# Fitting a nanobody to a flavin oxidoreductase

The site on this flavin oxidoreductase, from the Terrabacteria group, posed a problem of mixed chemistry. Its arginine and lysine side chains needed water or polar partners, while its phenylalanine and valine side chains offered nonpolar surface to bury. A series of nanobody variants was ranked against it. Nothing here was made or assayed, and all structures and effects on binding were predicted.

Target sequence: MDEAALDVRELRNCFGRFATGVTVVTCAHEQGKHGFTANSFTSVSLDPPLVLVSVDRRTRALPFLKDNHFTINMLKEEQRSVAMHFAGKPETNPPFEWEGTRVKNSLAYIECEPWAEYDGGDHVLIVGKVKKFDYHDGVPLGFYSGNFSKVEPL

Starting nanobody: QVQLVESGGGMVQPGGSLRLSCAASGFTFSKYDMHWVRRAPGKGPEWVSTIKYDGSSTSYADSVEGRFTISRDNAKNTLYLQMNSLKPEDTALYYCAKESGSNNIGSDAYWGQGTQVTVSS

Predicted starting complex, target first:
């Protein structure tokens, strides 16, 4: 019987069994606006009102998340192209419009000030304190087993 | 540490062909999806193609589908892009990209330095 080493590919497949929504995290600074797609969003606390995203240390937006307000934009199912744009698969004509730091027509918005950051190995855990939020009717964009997915009520 | 070294770029006439290579090291190549991304003069980055870690599926941007073929050799830790029927609008710096270390969606965290492809009449 062979001893199996920890298989990172299989671990990622295992993690993929946990279905998620899809967000774009956006911020602005003196030289412009940035955004990146993330499905690592977690609500943390109501008192104080805190949220978390796990961000790869090489993400170009990371330095700006530490010093600037940022927005978590939860995407609708019809916004798959927006998710791809901010996930490093950009299109020549961006498939969205800005509204401040918001991605217009998103399902929900959480506007945050920086609260804390924690070491997450090859990632940084960015915690934000919620300052303003909005949400709307719609069907969320899902992510499951490495694929964008529909979300339907049982 | 992750290293990605692209090669095979150059100057070619419209209708010509080139094959790009990307030598990968510093990670277990066969466990990660890989991409090609390009940056045309005066433009932002544009995704070109993706191949799954085991080579089981590929996908292409509309602008290159039918002309470009992504492949990988997991025994040699090498990613390839065969580019046929090249057009002037294919002129760009081409980057090999490793998907992030995350289990899920994310921008590619590791890019090579790129190899220049110039298609001129």
């Amino acid at each position: 019987m062979d001893e199996a080493a920890l298989d990172v590919r299989e671990l990622r497949n295992c993690f993929g069994r946990f279905a998620t929504g899809v967000t774009v995290v956006t911020c602005a600074h003196e030289q412009g606006k940035h955004g990146f797609t993330a499905n690592s969003f977690t609500s943390v606390s109501l008192d104080p009102p805190l949220v978390l995203v796990s961000v790869d240390r090489r993400t170009r937006a990371l330095p700006f998340l530490k010093d600037n307000h940022f927005t978590i934009n939860m995407l609708k199912e019809e916004q798959r192209s927006v998710a791809m744009h901010f996930a490093g698969k950009p299109e020549t004509n961006p498939p969205f419009e800005w509204e401040g730091t918001r991605v217009k027509n998103s399902l929900a918005y959480i506007e945050c000030e920086p609260w804390a950051e924690y070491d997450g190995g090859d990632h940084v855990l960015i915690v934000g304190k919620v300052k303003k939020f909005d949400y709307h009717d719609g069907v969320p964009l899902g992510f499951y087993s490495g694929n964008f997915s529909k979300v339907e009520p049982l | 540490q992750v290293q990605l070294v692209e090669s095979g770029g150059g100057m070619v006439q419209p209708g010509g062909s080139l094959r790009l290579s990307c030598a990968a090291s510093g990670f277990t190549f066969s466990k990660y999806d890989m991409h090609w991304v390009r940056r045309a003069p005066g433009k932002g980055p544009e995704w070109v193609s993706t191949i799954k870690y085991d080579g089981s599926s590929t996908s292409y941007a509309d602008s290159v589908e039918g002309r470009f073929t992504i492949s990988r050799d997991n025994a040699k830790n090498t990613l390839y892009l065969q580019m046929n029927s090249l057009k002037p609008e294919d002129t760009a710096l081409y980057y090999c990209a490793k998907e992030s270390g995350s289990n899920n969606i994310g921008s590619d965290a590791y890019w090579g330095q790129g190899t220049q492809v110039t298609v001129s009449s």

Numbering runs sequentially along each chain, without an antibody scheme. Every swap was in the nanobody, and each candidate was compared with the working design, the best sequence up to that point. Initially, the binding loops CDR1 and CDR2 met target Arg9, CDR3 reached both charged and nonpolar residues, and the framework lay against target Lys89 and Pro90.

## The loops facing the target's arginines

The first candidate combined Tyr32His, Tyr53His and Asn104Gln. Tyr53 had rested on target Arg9, while Tyr32 and Asn104 had grazed target Arg12 and Asn39, respectively. Together the swaps were predicted to destabilize the complex. No reliable binding geometry emerged, and the loss could not be assigned to any one of them.

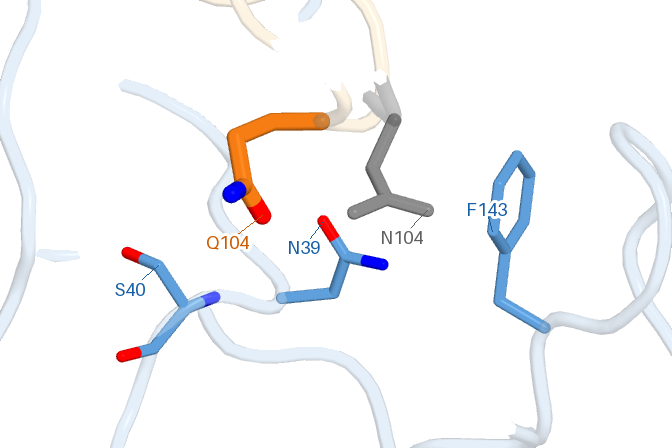
Asn104Gln beside target Asn39, Ser40 and Phe143, with the old side chain in gray, the new in orange and target residues in blue. The close-ups each come from a single predicted structure, whose polar contacts are dashed; some don't hold up in repeat predictions, and the text doesn't count them.

Tyr110Asn replaced a CDR3 ring that lay against target Arg58. The prediction was a less stable complex, with no dependable placement of the nanobody. A small amide probably could not cover the arginine as an aromatic face did.

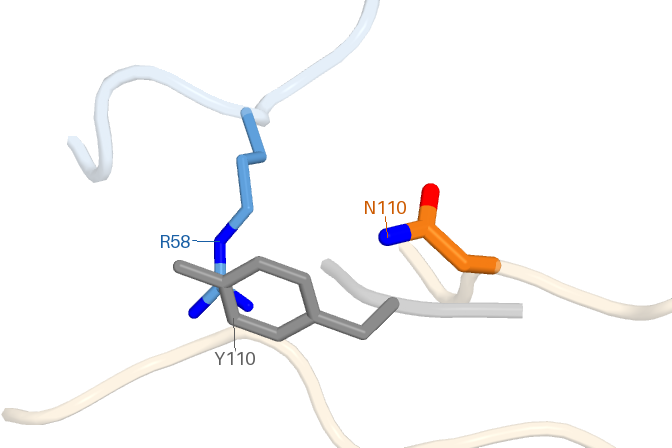
Tyr110Asn beside target Arg58.

Gly101Arg added a long, charged side chain at a CDR3 position with no consistent target contact. It was predicted to destabilize the complex. The arginine's contacts were uncertain, but another positive charge may have been unwelcome near the target's own arginines.

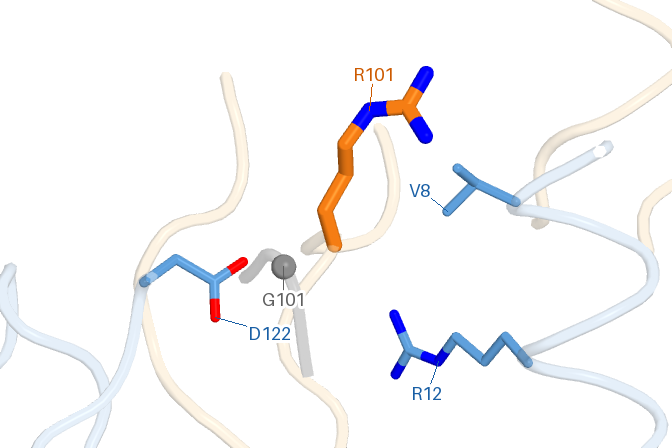
Gly101Arg with target Val8, Arg12 and Asp122.

Glu99Asp shortened the CDR3 acid that formed salt bridges with target Arg9 and Arg12. Predicted stability fell, and the model did not settle on an arrangement. Aspartate kept the charge but had one methylene fewer, so it may have lacked the necessary reach.

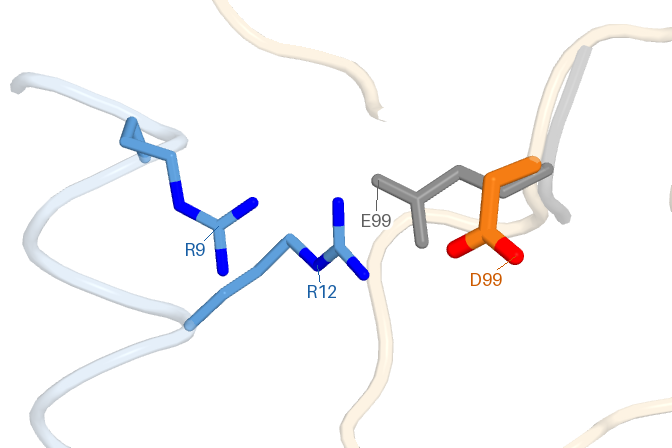
Glu99Asp overlaid on the earlier design's pose, with target Arg9 and Arg12.

Ser107Ile enlarged a CDR3 residue that brushed target Thr59 and Ala87. The swap was predicted to destabilize the complex and left no trustworthy contacts to inspect. A bulky, branched side chain may have fitted this part of the loop poorly.

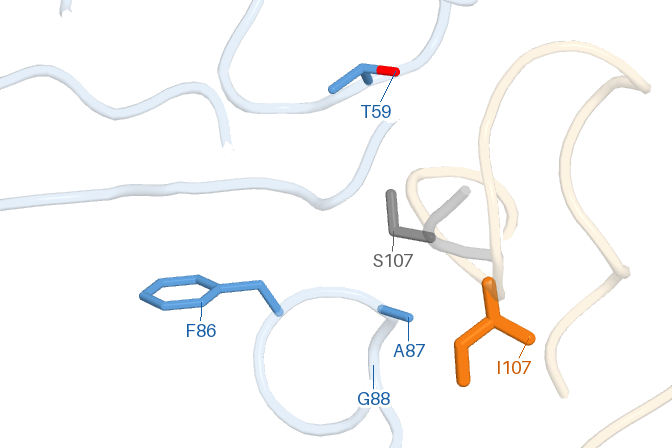
Ser107Ile with target Thr59, Phe86, Ala87 and Gly88.

In CDR2, Tyr53Asp exchanged the ring resting on target Arg9 for an acid. Destabilization was predicted, and the nanobody's position became uncertain. Although aspartate could in principle pair with arginine, broad contact with a ring seemed to matter more here.

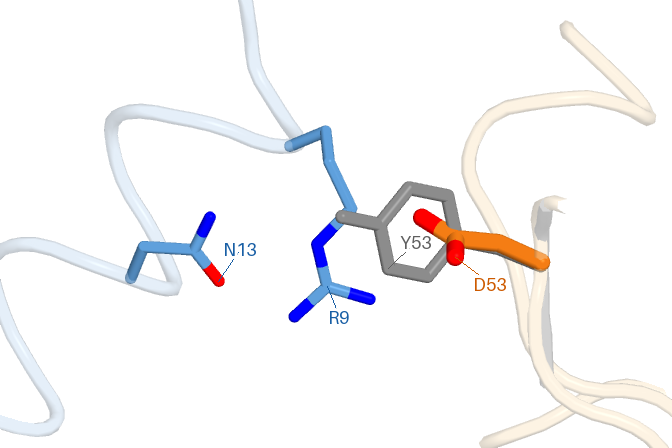
Tyr53Asp overlaid on the earlier design's pose, with target Arg9 and Asn13.

## The CDR3 tip and its flanks

The next candidate carried Tyr32Met, Tyr53Phe and Ile105Leu. Tyr32 had skimmed target Arg12, and Tyr53 had covered target Arg9. Ile105 had nestled among target Val22, Thr37, Asn39, Phe143 and Phe148, with a backbone hydrogen bond to that asparagine. The combination was predicted to destabilize the complex. Without a reliable structure, the loss of the tyrosine hydroxyls could not be separated from the changes in shape.

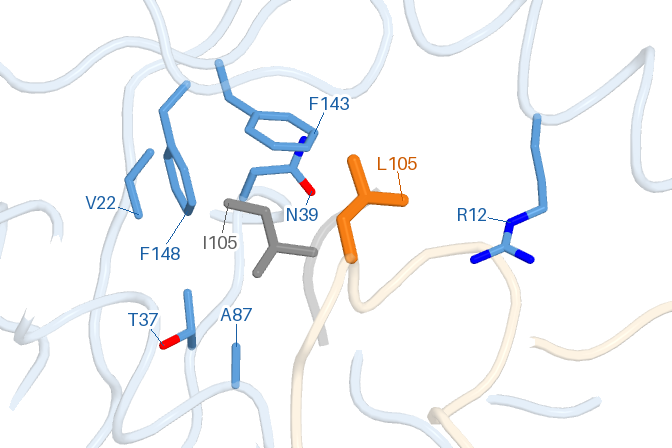
Ile105Leu among target Val22, Thr37, Asn39, Phe143 and Phe148.

Tyr110Trp put a larger ring where tyrosine met target Arg58. The complex was predicted to lose stability, and its geometry was unresolved. Since asparagine had also fared worse, the position may have suited tyrosine's particular size and shape.

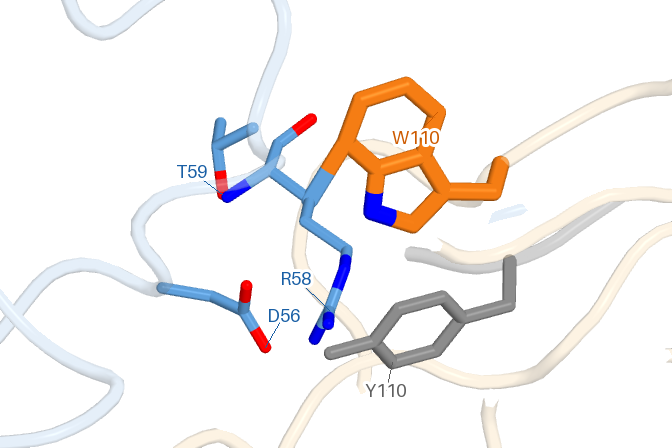
Tyr110Trp with target Asp56, Arg58 and Thr59.

Asn103Val, still on the starting sequence, replaced a polar CDR3 side chain lying against target Phe15. It was predicted to stabilize the complex, and this candidate became the working design. Valine touched both Phe15 and His123 of the target, and its compact, branched shape probably fitted those rings better. Elsewhere, Tyr53 gained a hydrogen bond to target Asn13 and Ser102 gained one to target Asp56, while Tyr110 left target Arg58.

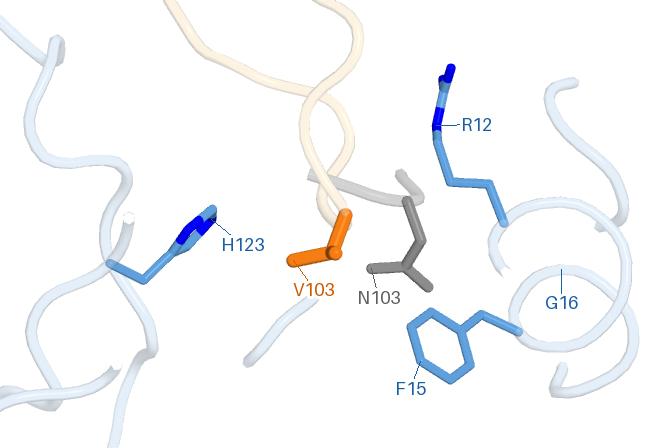
Asn103Val with target Arg12, Phe15, Gly16 and His123.

## CDR1 and CDR3 along the target's helix

Gly101Arg was then tried on the Val103 background, where the glycine lightly touched target Arg12. It was predicted to destabilize the complex severely. No credible pose resulted, and repulsion from the target's arginines again offered a plausible reason.

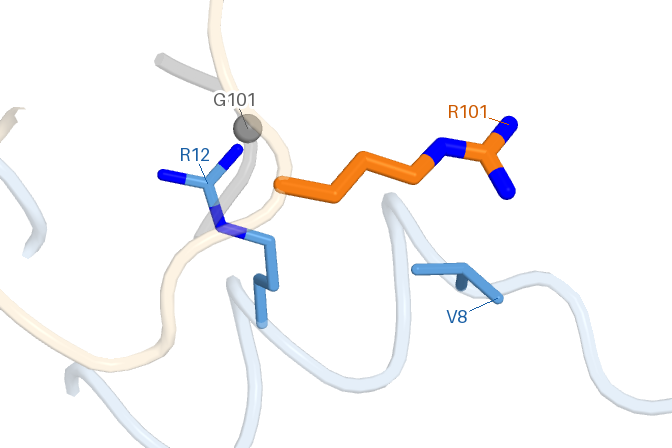
Gly101Arg with target Val8 and Arg12.

Another candidate joined Tyr32Arg, Gly101Glu and Ile105Leu. Tyr32 and Gly101 had both grazed target Arg12, while Ile105 had contacted target Val22, Thr37, Asn39 and Phe143. Predicted stability was essentially unchanged, so the swaps were not kept.

Leu105 preserved the isoleucine's contacts, including the backbone hydrogen bond. Glu101 formed a salt bridge with target Arg58, but Arg32 sat near the like charges of target Arg9 and Arg12. Several CDR3 serines gained contacts, whereas Tyr53 lost its bond to target Asn13 and Asp108 lost a salt bridge with target Arg60. Gains and losses may have cancelled.

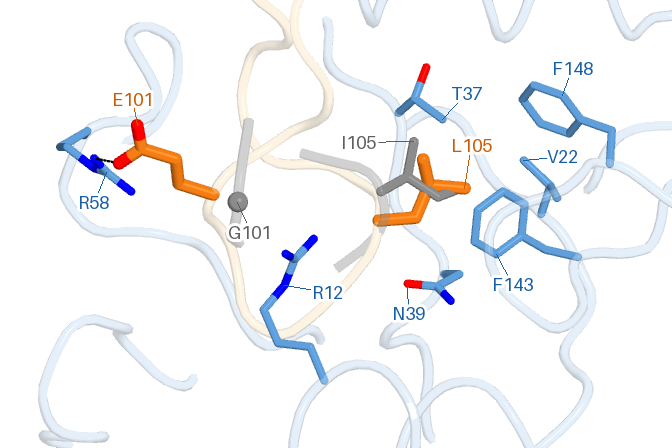
Ile105Leu and Gly101Glu with target Arg12, Val22, Thr37, Asn39, Arg58, Phe143 and Phe148.

Asp33Pro altered a CDR1 residue in marginal contact with target Arg9. A large destabilization was predicted, with no well-defined pose. So faint a contact hardly explained this. Proline may have distorted the backbone, or the lost negative charge may have mattered near the target's arginines.

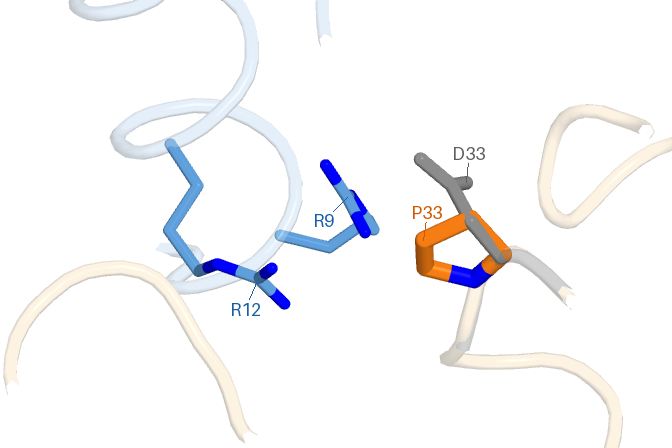
Asp33Pro overlaid on the earlier design's pose, with target Arg9 and Arg12.

## The surface at target Asp56 and His123

Ser102Leu replaced the CDR3 serine that hydrogen-bonded to target Asp56 and His123. Predicted stability dropped sharply, and the nanobody could not be placed reliably. Leucine had no hydroxyl to offer these partners and may also have crowded them.

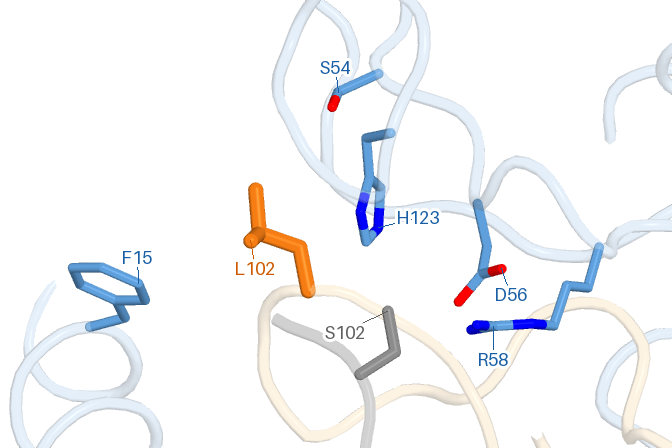
Ser102Leu with target Phe15, Ser54, Asp56, Arg58 and His123.

Ser102His offered the same two target residues a polar ring in place of the hydroxyl. It was predicted to destabilize the complex greatly. Its contacts were undetermined, but the two results suggested that this position required small size as well as hydrogen bonding.

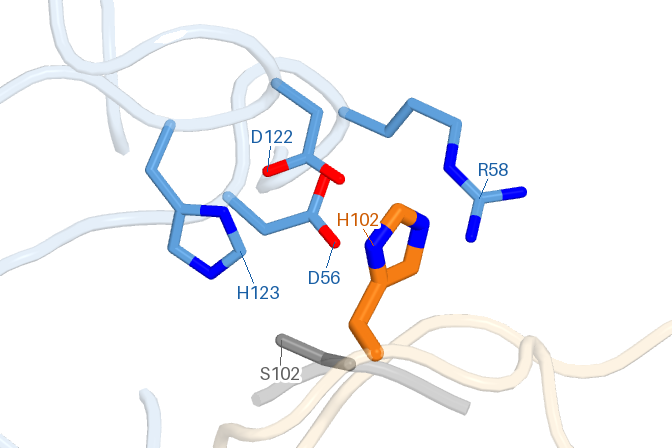
Ser102His with target Asp56, Arg58, Asp122 and His123.

## The helix face and the surrounding loops

Gly101Leu placed a nonpolar side chain where glycine had just reached target Arg12. The swap was predicted to stabilize the complex and entered the working design. Leucine lay against target Val8, Arg9 and Arg12, probably exploiting the valine and the arginines' hydrocarbon stems without adding positive charge.

The nanobody also shifted. Glu99 lost both its salt bridges, and Asn104 traded a hydrogen bond to target His123 for contact with target Ala38. Framework Glu46 reached target Thr92, and Ser100 bonded to target Arg58. The benefit may therefore have extended beyond leucine's own contacts.

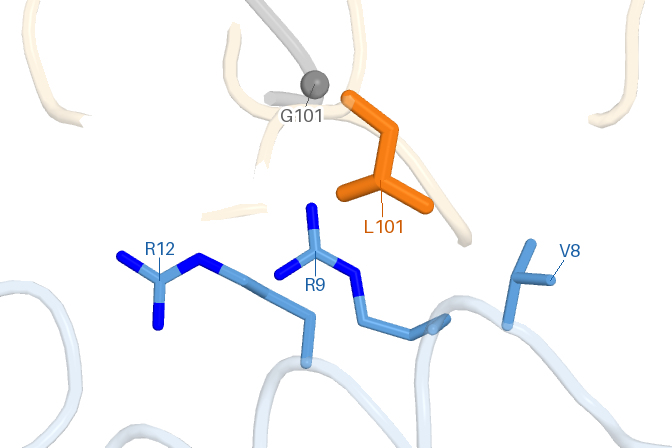
Gly101Leu with target Val8, Arg9 and Arg12.

Lys31Tyr, Val103Thr and Asp108Ile came together. Lys31 in CDR1 had formed a salt bridge with target Asp7 and a backbone hydrogen bond to target Arg9. Val103 had rested on target Phe15 and His123, and Asp108 in CDR3 had brushed target Arg58. This candidate was predicted to stabilize the complex, and all three swaps were kept.

Tyr31 retained the backbone bond, hydrogen-bonded to target Asp7 and lay across target Val8 and Arg9. Thr103, similar to valine in shape, kept its contacts and added a hydrogen bond to target His123. Ile108 leaned on target Gly88 and Lys89, and its backbone bonded to that of target Ala87. Leu101 gained a backbone bond to target Arg58 and Ser107 met target Ala87, while the recent Glu46 and Ser100 contacts disappeared. Broader packing with satisfied polar groups was a likely reason, though no single swap could be credited.

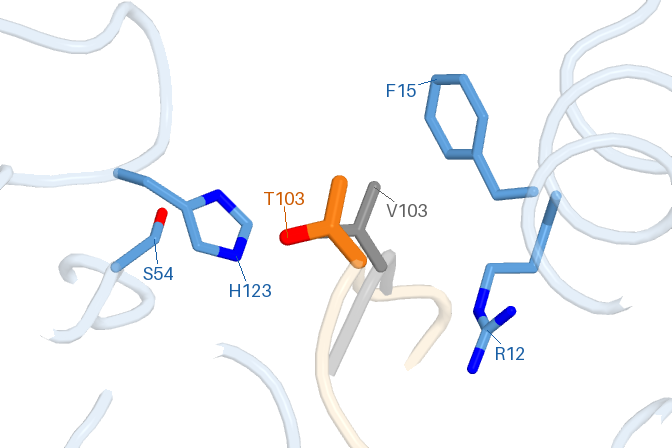
Val103Thr with target Arg12, Phe15, Ser54 and His123.

## The whole interface

The best design differed from the start by Lys31Tyr, Gly101Leu, Asn103Thr and Asp108Ile. Its complex was predicted to be far more stable, and its interface was modelled with confidence.

Final nanobody: QVQLVESGGGMVQPGGSLRLSCAASGFTFSYYDMHWVRRAPGKGPEWVSTIKYDGSSTSYADSVEGRFTISRDNAKNTLYLQMNSLKPEDTALYYCAKESLSTNIGSIAYWGQGTQVTVSS

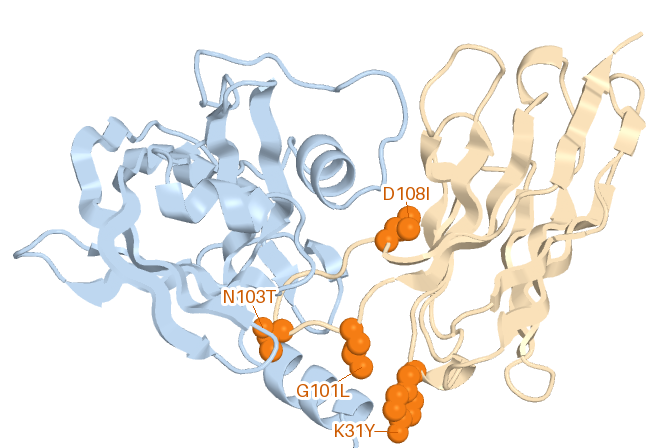
The final complex, with the target in pale blue, the nanobody in pale orange and side chains that differ from the start as orange spheres.

The predictions favored an interface carried mainly by nanobody positions 101 to 105. This meant nonpolar leucine at 101 against the target's helix, small hydrogen-bonding serine at 102, and compact, branched valine or threonine at 103 beside target Phe15 and His123. Asn104 supplied hydrogen bonds to target Asn39, Ser40 and Ser54, while an aliphatic side chain at 105 covered the patch around target Val22 and Phe143.

Around that core, the favored design laid tyrosines 31 and 53 against target Arg9 and surrounded target Lys89 with His35, Trp47, Ile108 and a salt bridge from Glu99. The predictions argued against arginine at 101, bulk at 102 or 107, proline at 33, aspartate at 53 or 99, and asparagine or tryptophan at 110. Overall, they favored covering the target's long basic side chains with rings and hydrocarbon while preserving the closely fitted polar contacts of CDR3.